Antibody recognition of an IS110 family transposase

The target was an IS110 family transposase from Ahniella affigens, possibly a single domain of it.

Target sequence: MSANPDRSVRTALIHGARAVFSWRHKHDDAMRRWISAVAVRRGNKRAIVAMANKLARIVFRILHNHQPFDLNKAFA

Starting antibody Fv: VH: EVQLVESGGGLVQPGGSLRLSCAASGFTLSYYQIHWVRQAPGKGLEWVAYIFSGGGSTSYADSVKGRFTISADTSKNTAYLQMNSLRAEDTAVYYCARLSLTLSIGSLIAQLTGFDYWGQGTLVTVSS VL: DIQMTQSPSSLSASVGDRVTITCRASQSIGNSLAWYQQKPGKAPKLLIYSASSLQSGVPSRFSGSRSGTDFTLTISSLQPEDFATYYCQQIYGKTWTFGQGTKVEIK

Structure prediction before any mutation:
């Protein structure tokens, strides 16, 4: 997360997931499709938290292996 | 507001030891890598070490392996660089810096960026 | 270790000039390269990340590009405040390395 370096990674991931959720019907990509599907099954709040948790695991992977990660792969 | 503040620099004899501190505020240290980068007077930047305390990993430049140890105390949100067996060539300003990453929603890629925040530096002088 | 060969080591230019600085990686690193500006007595400041992405708050006259293992920092119209030393850094490997730096002097 580079949008606001003053924020913790967890807070930034929640804000990012909320942004993806808010625009989920205006963009057709893997992340929006994924969060929309989870929201249908489990509700909006749980979908936002679920996305943030998945992003956190990706962040930890990148901090371990230093390699870029294709978000399509994580949200396919 | 993100801040990093180094402390613990000073004058030390060859063979001596110092411990540097990097106090972090405005972010949770365990979610980031903290790096030490040094700069000898009139010279370029040299990467020294990092710690990713949340993932339990460290790495060191060959020039300091076996002599320097990086650690963190997450309860104090502080990283440390223990420097032993100091040599004249370790004389430098030591910076701590935070590694950041980006999650691009548009291009659907997550990747490292670089050091977005640095401390002010602390001078270590190794001289007899 | 991945070596970063930066050139030139120094240059002099006039205000308004287009300035280019290059770094070459000793092996493929993809876009895992950052550029920093450092003014005397100050900590470095991140300018460019991921080879070509402009850091927030950095003037748009700065840009970065990659061709294979060759990376370029460009200042499109040099300003007096751009007098500084510039460093590239690879962030690909297990150990990290900087180029040796390029000192830009305003003529």
């Amino acid at each position: 997360m580079s949008a606001n370096p003053d924020r913790s990674v967890r807070t930034a991931l929640i804000h990012g997931a909320r942004a993806v959720f808010s625009w989920r019907h205006k963009h057709d990509d893997a992340m929006r499709r994924w969060i929309s599907a989870v929201a249908v099954r489990r509700g909006n709040k749980r979908a936002i938290v679920a996305m943030a948790n998945k992003l956190a695991r990706i962040v930890f992977r990148i901090l371990h292996n230093h390699q870029p990660f294709d978000l399509n792969k994580a949200f396919a | 507001e993100v801040q990093l503040v180094e402390s613990g620099g000073g004058l030390v004899q060859p063979g001596g030891s110092l411990r540097l501190s990097c106090a972090a505020s405005g972010f949770t240290l365990s979610y980031y890598q903290i790096h030490w980068v040094r700069q000898a007077p009139g010279k370029g930047l040299e990467w020294v070490a990092y710690i990713f305390s949340g993932g339990g990993s460290t790495s060191y430049a060959d020039s300091v392996k076996g002599r320097f140890t990086i650690s963190a105390d997450t309860s104090k949100n502080t990283a440390y660089l223990q420097m032993n067996s100091l040599r004249a060539e370790d004389t430098a300003v030591y910076y701590c810096a935070r590694l950041s990453l980006t999650l691009s929603i548009g291009s659907l890629i997550a990747q490292l960026t670089g050091f977005d925040y640095w401390g002010q530096g602390t001078l270590v002088t190794v001289s007899s | 270790d991945i070596q970063m060969t930066q050139s030139p080591s120094s240059l002099s230019a006039s205000v308004g000039d287009r300035v280019t600085i290059t770094c070459r990686a000793s092996q493929s690193i993809g876009n895992s390269l950052a550029w920093y500006q450092q003014k005397p007595g100050k900590a470095p400041k991140l300018l460019i990340y991921s080879a070509s992405s402009l850091q927030s708050g950095v003037p748009s006259r700065f840009s970065g590009s990659r061709s294979g293992t060759d990376f370029t920092l460009t200042i499109s119209s040099l300003q007096p405040e751009d007098f500084a030393t510039y460093y590239c850094q690879q962030i690909y490997g297990k150990t990290w390395t900087f180029g040796q730096g390029t000192k830009v002097e305003i003529k």

The site comprised a helical stretch from Ala56 to Asn65, the following loop through to Leu71 and Asn72, and patches around Val9 and Met31. Every structure and binding outcome described here was computed, not measured.

Numbering is sequential along each chain. Antibody residues are marked heavy-chain or light-chain, and unmarked residues belong to the target. Each variant was made from the best design so far, called the reference, which stayed unchanged unless stated.

1. Heavy-chain F52M+G54R, in CDR-H2, replaced a phenylalanine lying against target Phe60, Leu63 and His64 and a glycine that grazed Phe60. The variant was predicted to bind less tightly than the reference. No reliable pose emerged, so the lost ring was only a possible cause.

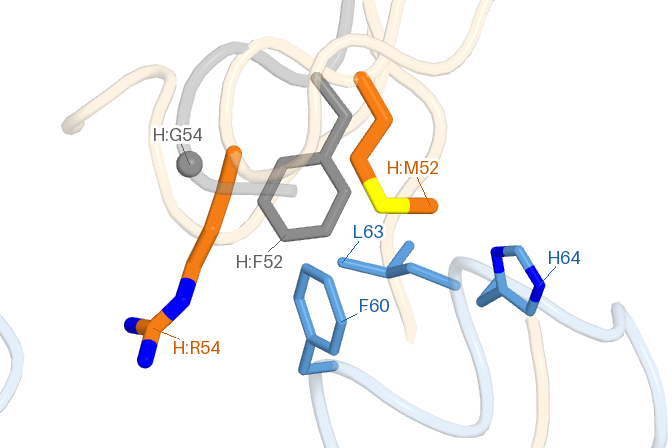
Heavy-chain F52M+G54R beside target Phe60, Leu63 and His64, with old side chains gray, new ones orange and target residues blue. Only one of the repeated predictions is pictured each time, with dashes for its possible hydrogen bonds; the text goes by what most predictions agree on, which may be fewer bonds.

2. Heavy-chain Y31K + light-chain W96N removed a CDR-H1 tyrosine touching Val9 and Phe60 and a CDR-L3 tryptophan resting on His66. The modelled interface was likely worse than the reference's. The new contacts were uncertain, but either ring may have supplied packing that a polar side chain could not.

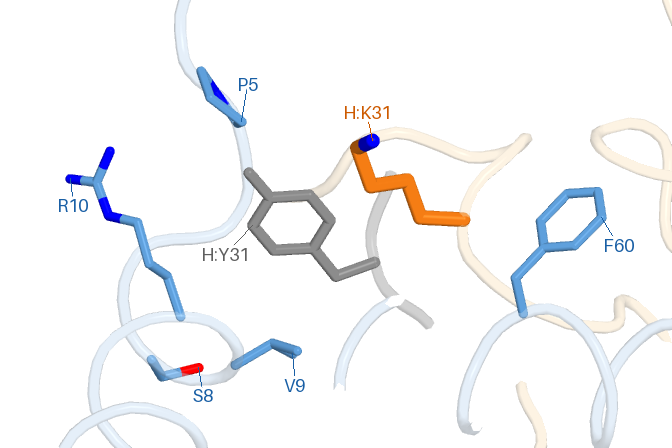
Heavy-chain Y31K near target Pro5, Val9 and Phe60.

3. Heavy-chain T28S+A110L changed a CDR-H1 threonine without steady contact and a CDR-H3 alanine whose backbone hydrogen-bonded to that of Phe69. Binding was expected to increase, and the variant became the reference. The serine hydrogen-bonded to Asp6, while the leucine kept the backbone bond and reached Ile62 and Leu71, plausibly filling nonpolar space. The pose also shifted, bringing heavy-chain Tyr31 onto Ala56 and Val59 and taking heavy-chain Ile105 off Val20. Neither replacement could be credited alone.

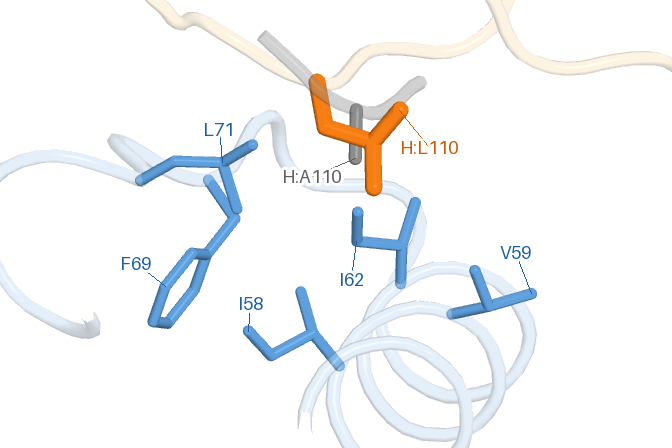
Heavy-chain A110L near target Ile62, Phe69 and Leu71.

4. Heavy-chain Y50W+L112F enlarged a CDR-H2 tyrosine touching His66 and a CDR-H3 leucine touching Ile62 and His66. The predicted effect was to weaken binding greatly. The antibody could not be placed with confidence; crowding around His66 was one possible reason.

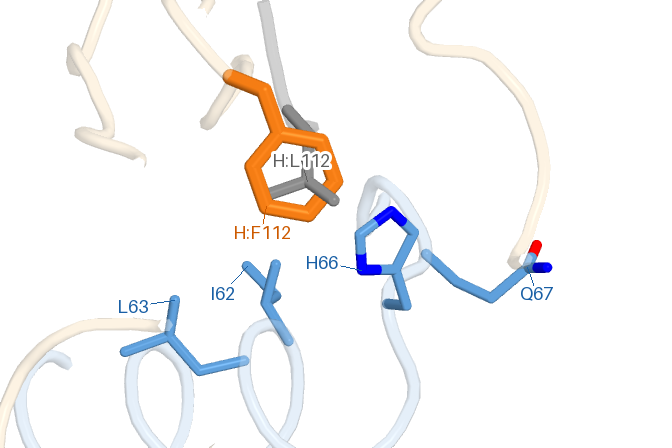
Heavy-chain L112F near target Ile62, Leu63 and His66.

5. Heavy-chain Y31N + light-chain Y92N replaced two tyrosines. The first touched Pro5, Val9, Ala56, Val59 and Phe60 and hydrogen-bonded to the Ala56 backbone; the second lay against Gln67. Predicted binding dropped. Heavy-chain Asn31 hydrogen-bonded to Asp6 but lost Ala56, Val59 and Phe60, and light-chain Asn92 only brushed His66 and Gln67. The new bond apparently did not repay the lost packing.

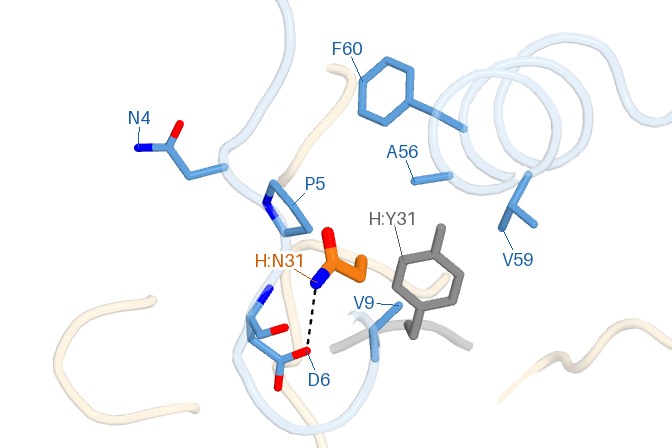
Heavy-chain Y31N near target Asp6, Val9, Ala56 and Phe60.

6. Heavy-chain L108P+L110I altered leucines whose backbones paired with Leu71 and Phe69, respectively. The first also touched Asp29, Met31 and Asn72, the second Ile62 and Leu71. The pair severely hindered modelled binding and gave no dependable pose. Proline lacks an amide hydrogen and constrains the backbone, so it may have disrupted the pairing.

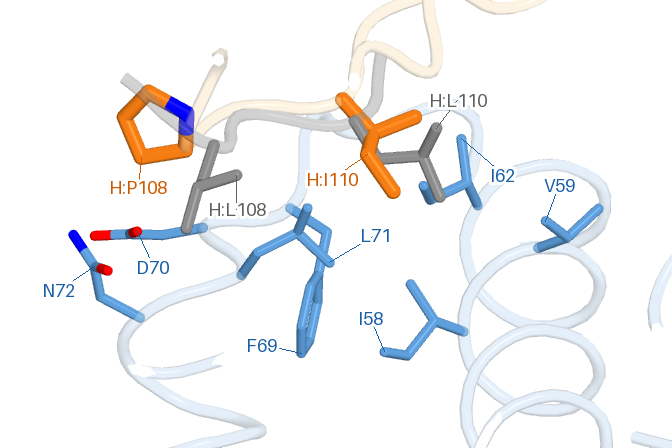
Heavy-chain L108P+L110I near target Ile62, Phe69, Leu71 and Asn72.

7. Heavy-chain Y31P+L112S removed the ring spanning the patch around Val9 and Phe60 and the leucine against Ile62 and His66. The variant was predicted to bind far less tightly. Its pose was uncertain, but losing nonpolar bulk from separate parts of the interface was a plausible cause.

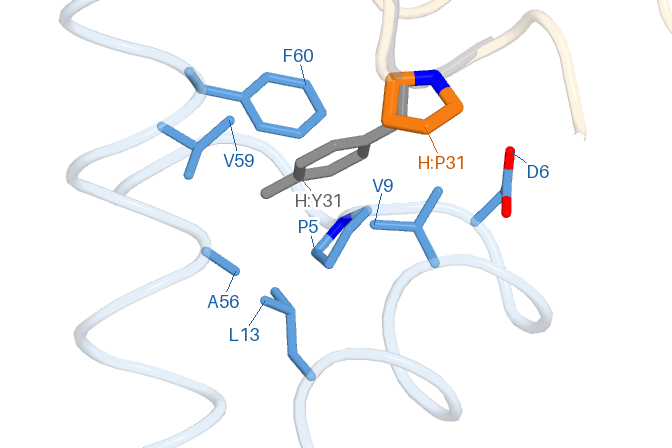
Heavy-chain Y31P, laid onto the reference pose, near target Val9, Ala56 and Phe60.

8. Heavy-chain G54D+L99P changed residues that lightly touched Phe60 and Leu63, respectively. The computed interface was likely better, and both replacements were carried forward. The aspartate settled against Phe60, and the proline made no steady contact. Heavy-chain Tyr31 lost Ala56 and Val59, and heavy-chain Leu101 lost Leu63, so the contacts did not readily explain the gain.

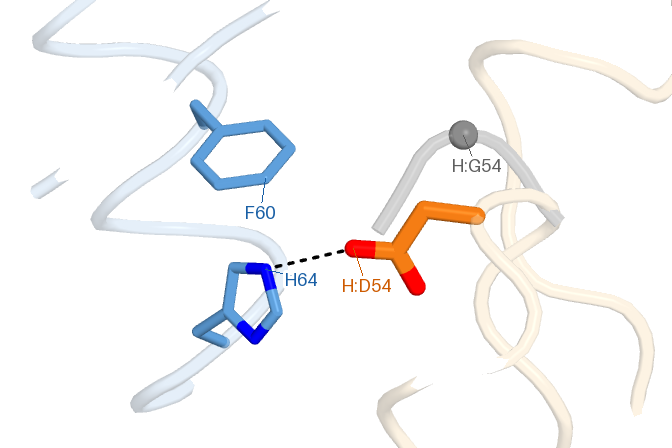
Heavy-chain G54D near target Phe60 and His64.

9. Heavy-chain L101N+I109L replaced a CDR-H3 leucine on Val59 and Ile62 and an isoleucine on Asp70. Binding was expected to decrease sharply. No trustworthy pose resulted, though polar asparagine probably suited that nonpolar helix face poorly.

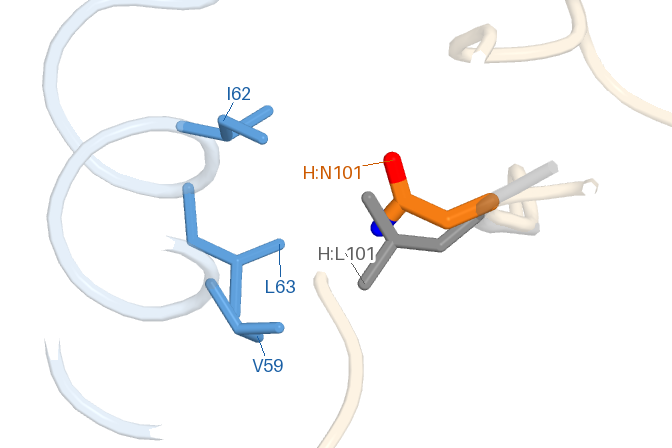
Heavy-chain L101N, laid onto the reference pose, near target Val59, Ile62 and Leu63.

10. Heavy-chain D54G+L110I removed the aspartate against Phe60 and the leucine against Ile62 and Leu71. The computed effect was weaker binding. Glycine only skimmed Phe60, and heavy-chain Leu103 lost Leu71, although isoleucine kept the leucine's contacts and added packing on Phe69. Either reduced contact with Phe60 or isoleucine's branching near the backbone could have been responsible.

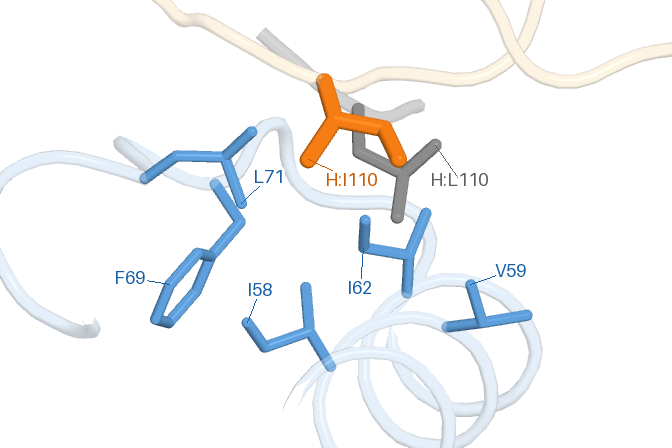
Heavy-chain L110I near target Ile62, Phe69 and Leu71.

11. Heavy-chain Y31R+L101A replaced the tyrosine, by then against Asp6, Ser8 and Val9, and the leucine on Val59 and Ile62. Predicted binding fell steeply. In a shifted pose, arginine merely grazed Asn4, Asp6 and Leu63, alanine retained only Val59, and heavy-chain Ser107 lost its backbone hydrogen bond to Asn72. Diminished nonpolar packing was the likely cost.

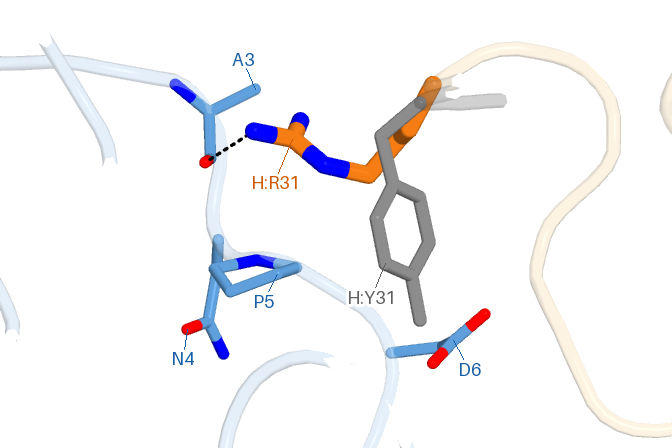
Heavy-chain Y31R near target Asn4, Pro5 and Asp6, with the reference laid onto the new pose.

12. Heavy-chain Y31F+Y32S took the hydroxyl from the tyrosine on Asp6, Ser8 and Val9 and shrank a neighbour without steady contact. The pair helped modelled binding, and this variant became the reference. Phenylalanine covered Pro5, Val9, Ala56, Val59 and Phe60, the new serine brushed Leu63, and heavy-chain Ser57 gained a hydrogen bond to His64. The ring may have seated better without its hydroxyl, or because its neighbour was smaller.

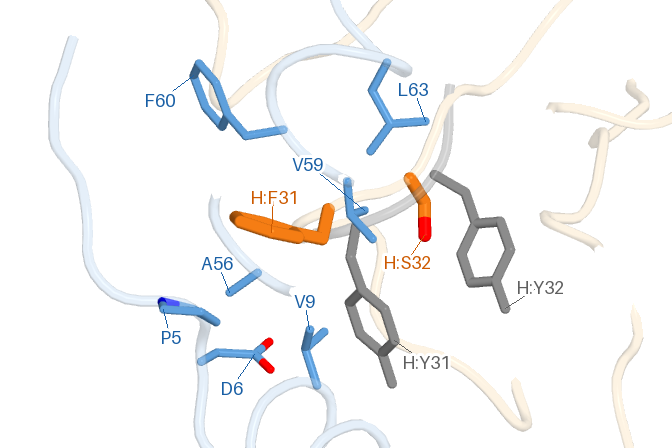
Heavy-chain Y31F+Y32S near target Val9, Ala56, Phe60 and Leu63.

13. Heavy-chain L108N+L112N replaced the leucine on Asp29, Met31 and Asn72 and the leucine on Ile62 and His66. The variant was predicted to bind much less tightly. Heavy-chain Asn108 kept the backbone pairing and hydrogen-bonded to Asp29 and Asn72, but heavy-chain Asn112 made only glancing contact, and heavy-chain Leu101 lost Ile62. Hydrogen bonds, which must compete with water, probably could not replace hydrophobic burial.

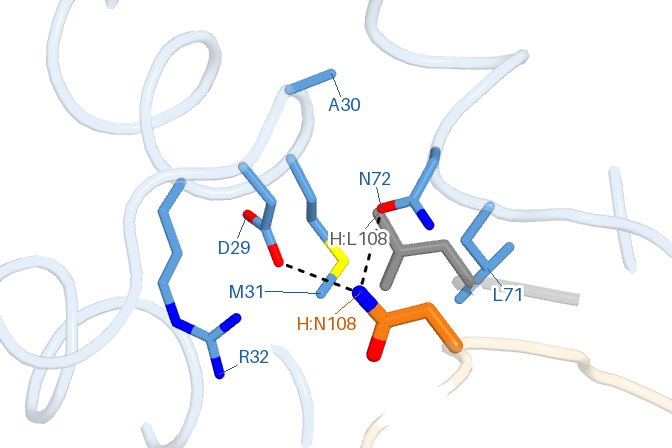
Heavy-chain L108N near target Asp29, Met31, Leu71 and Asn72.

14. Heavy-chain F31Q+L112F changed the ring covering the patch around Val9 and Phe60 and the leucine on Ile62 and His66. The modelled interface was likely far worse. Glutamine held only Val9. Heavy-chain Phe112 added Leu63 to the leucine's contacts, but heavy-chain Gln33 lost its packing there and heavy-chain Leu101 lost Ile62. Both an uncovered patch and displaced neighbours may have contributed.

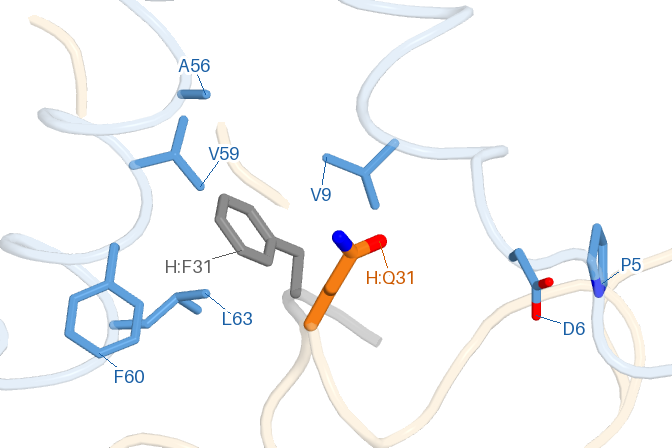
Heavy-chain F31Q near target Val9, Ala56, Val59 and Phe60.

15. Heavy-chain L110M + light-chain W96F replaced the leucine on Ile62 and Leu71 and a tryptophan that both touched and hydrogen-bonded to His66. Binding was expected to stay about level, and the reference was retained. Methionine reproduced the leucine's contacts, and phenylalanine rested on His66 without the hydrogen bond. Preserved packing, with some new contacts elsewhere, apparently sufficed.

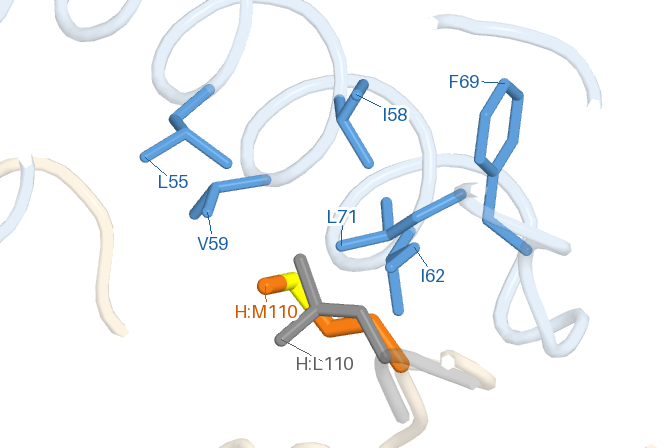
Heavy-chain L110M near target Ile62, Phe69 and Leu71.

16. Heavy-chain S28N+L108F changed the serine bonded to Asp6 and the leucine on Asp29, Met31 and Asn72. The predicted effect was to weaken binding. Asparagine bonded to Ser8 instead, the new ring added packing on Leu71, and heavy-chain Phe31 lost Ala56. A disturbed CDR-H1 may have been the cause, though the bulkier ring could not be excluded.

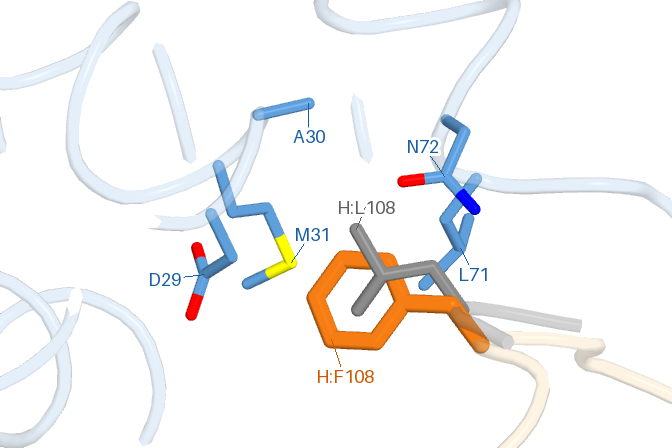
Heavy-chain L108F near target Asp29, Met31, Leu71 and Asn72.

17. Heavy-chain F31W + light-chain G93L enlarged the ring on the patch around Val9 and Phe60 and a glycine whose backbone hydrogen-bonded to His66. Predicted binding stayed roughly level, and neither replacement was kept. Tryptophan covered the same patch plus Asn4, and leucine preserved the backbone bond, suggesting that both positions tolerated extra bulk.

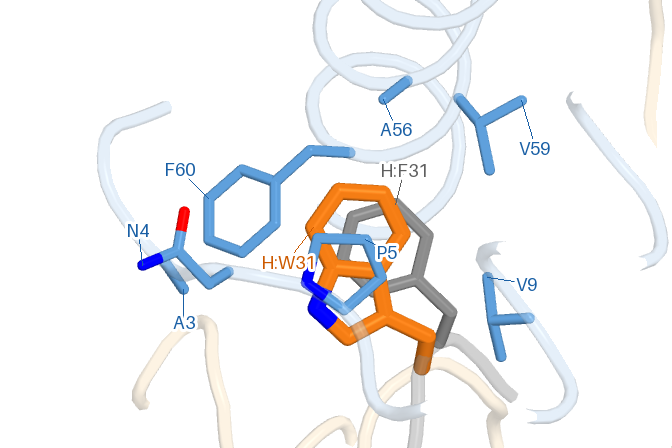
Heavy-chain F31W near target Asn4, Val9, Ala56 and Phe60.

The best design overall was variant 12, carrying heavy-chain T28S+Y31F+Y32S+G54D+L99P+A110L and the original light chain. It was predicted to bind far better than the starting antibody, with moderate confidence in its interface.

Final sequence: VH: EVQLVESGGGLVQPGGSLRLSCAASGFSLSFSQIHWVRQAPGKGLEWVAYIFSDGGSTSYADSVKGRFTISADTSKNTAYLQMNSLRAEDTAVYYCARPSLTLSIGSLILQLTGFDYWGQGTLVTVSS VL: DIQMTQSPSSLSASVGDRVTITCRASQSIGNSLAWYQQKPGKAPKLLIYSASSLQSGVPSRFSGSRSGTDFTLTISSLQPEDFATYYCQQIYGKTWTFGQGTKVEIK

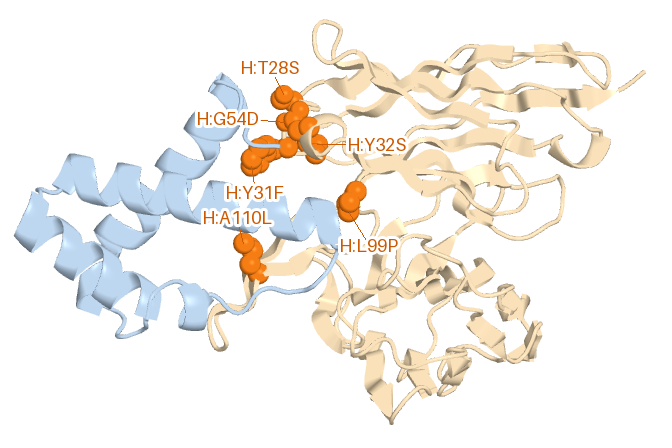
The final complex, with the target pale blue, the antibody pale orange and side chains that differ from the start as orange spheres.

The predictions favored an aromatic ring at heavy-chain position 31, spanning Val9, Ala56, Val59 and Phe60, and leucines at heavy-chain positions 101, 108 and 112, against Val59, Met31 and Ile62. Leucine or methionine suited heavy-chain position 110, between Ile62 and Leu71. Around this nonpolar core, the favored models kept the CDR-H3 backbone paired with Phe69 and Leu71, heavy-chain Ser28 bonded to Asp6, heavy-chain Phe52 on the helix, and rings at heavy-chain position 50 and light-chain position 96 beside His66.

Because replacements always came in pairs, single-position preferences remained inferences. Within that limit, the predictions disfavored nonaromatic residues at heavy-chain position 31, polar or small substitutes for the core leucines, proline at heavy-chain position 108, isoleucine at heavy-chain position 110, and phenylalanine at heavy-chain positions 108 and 112.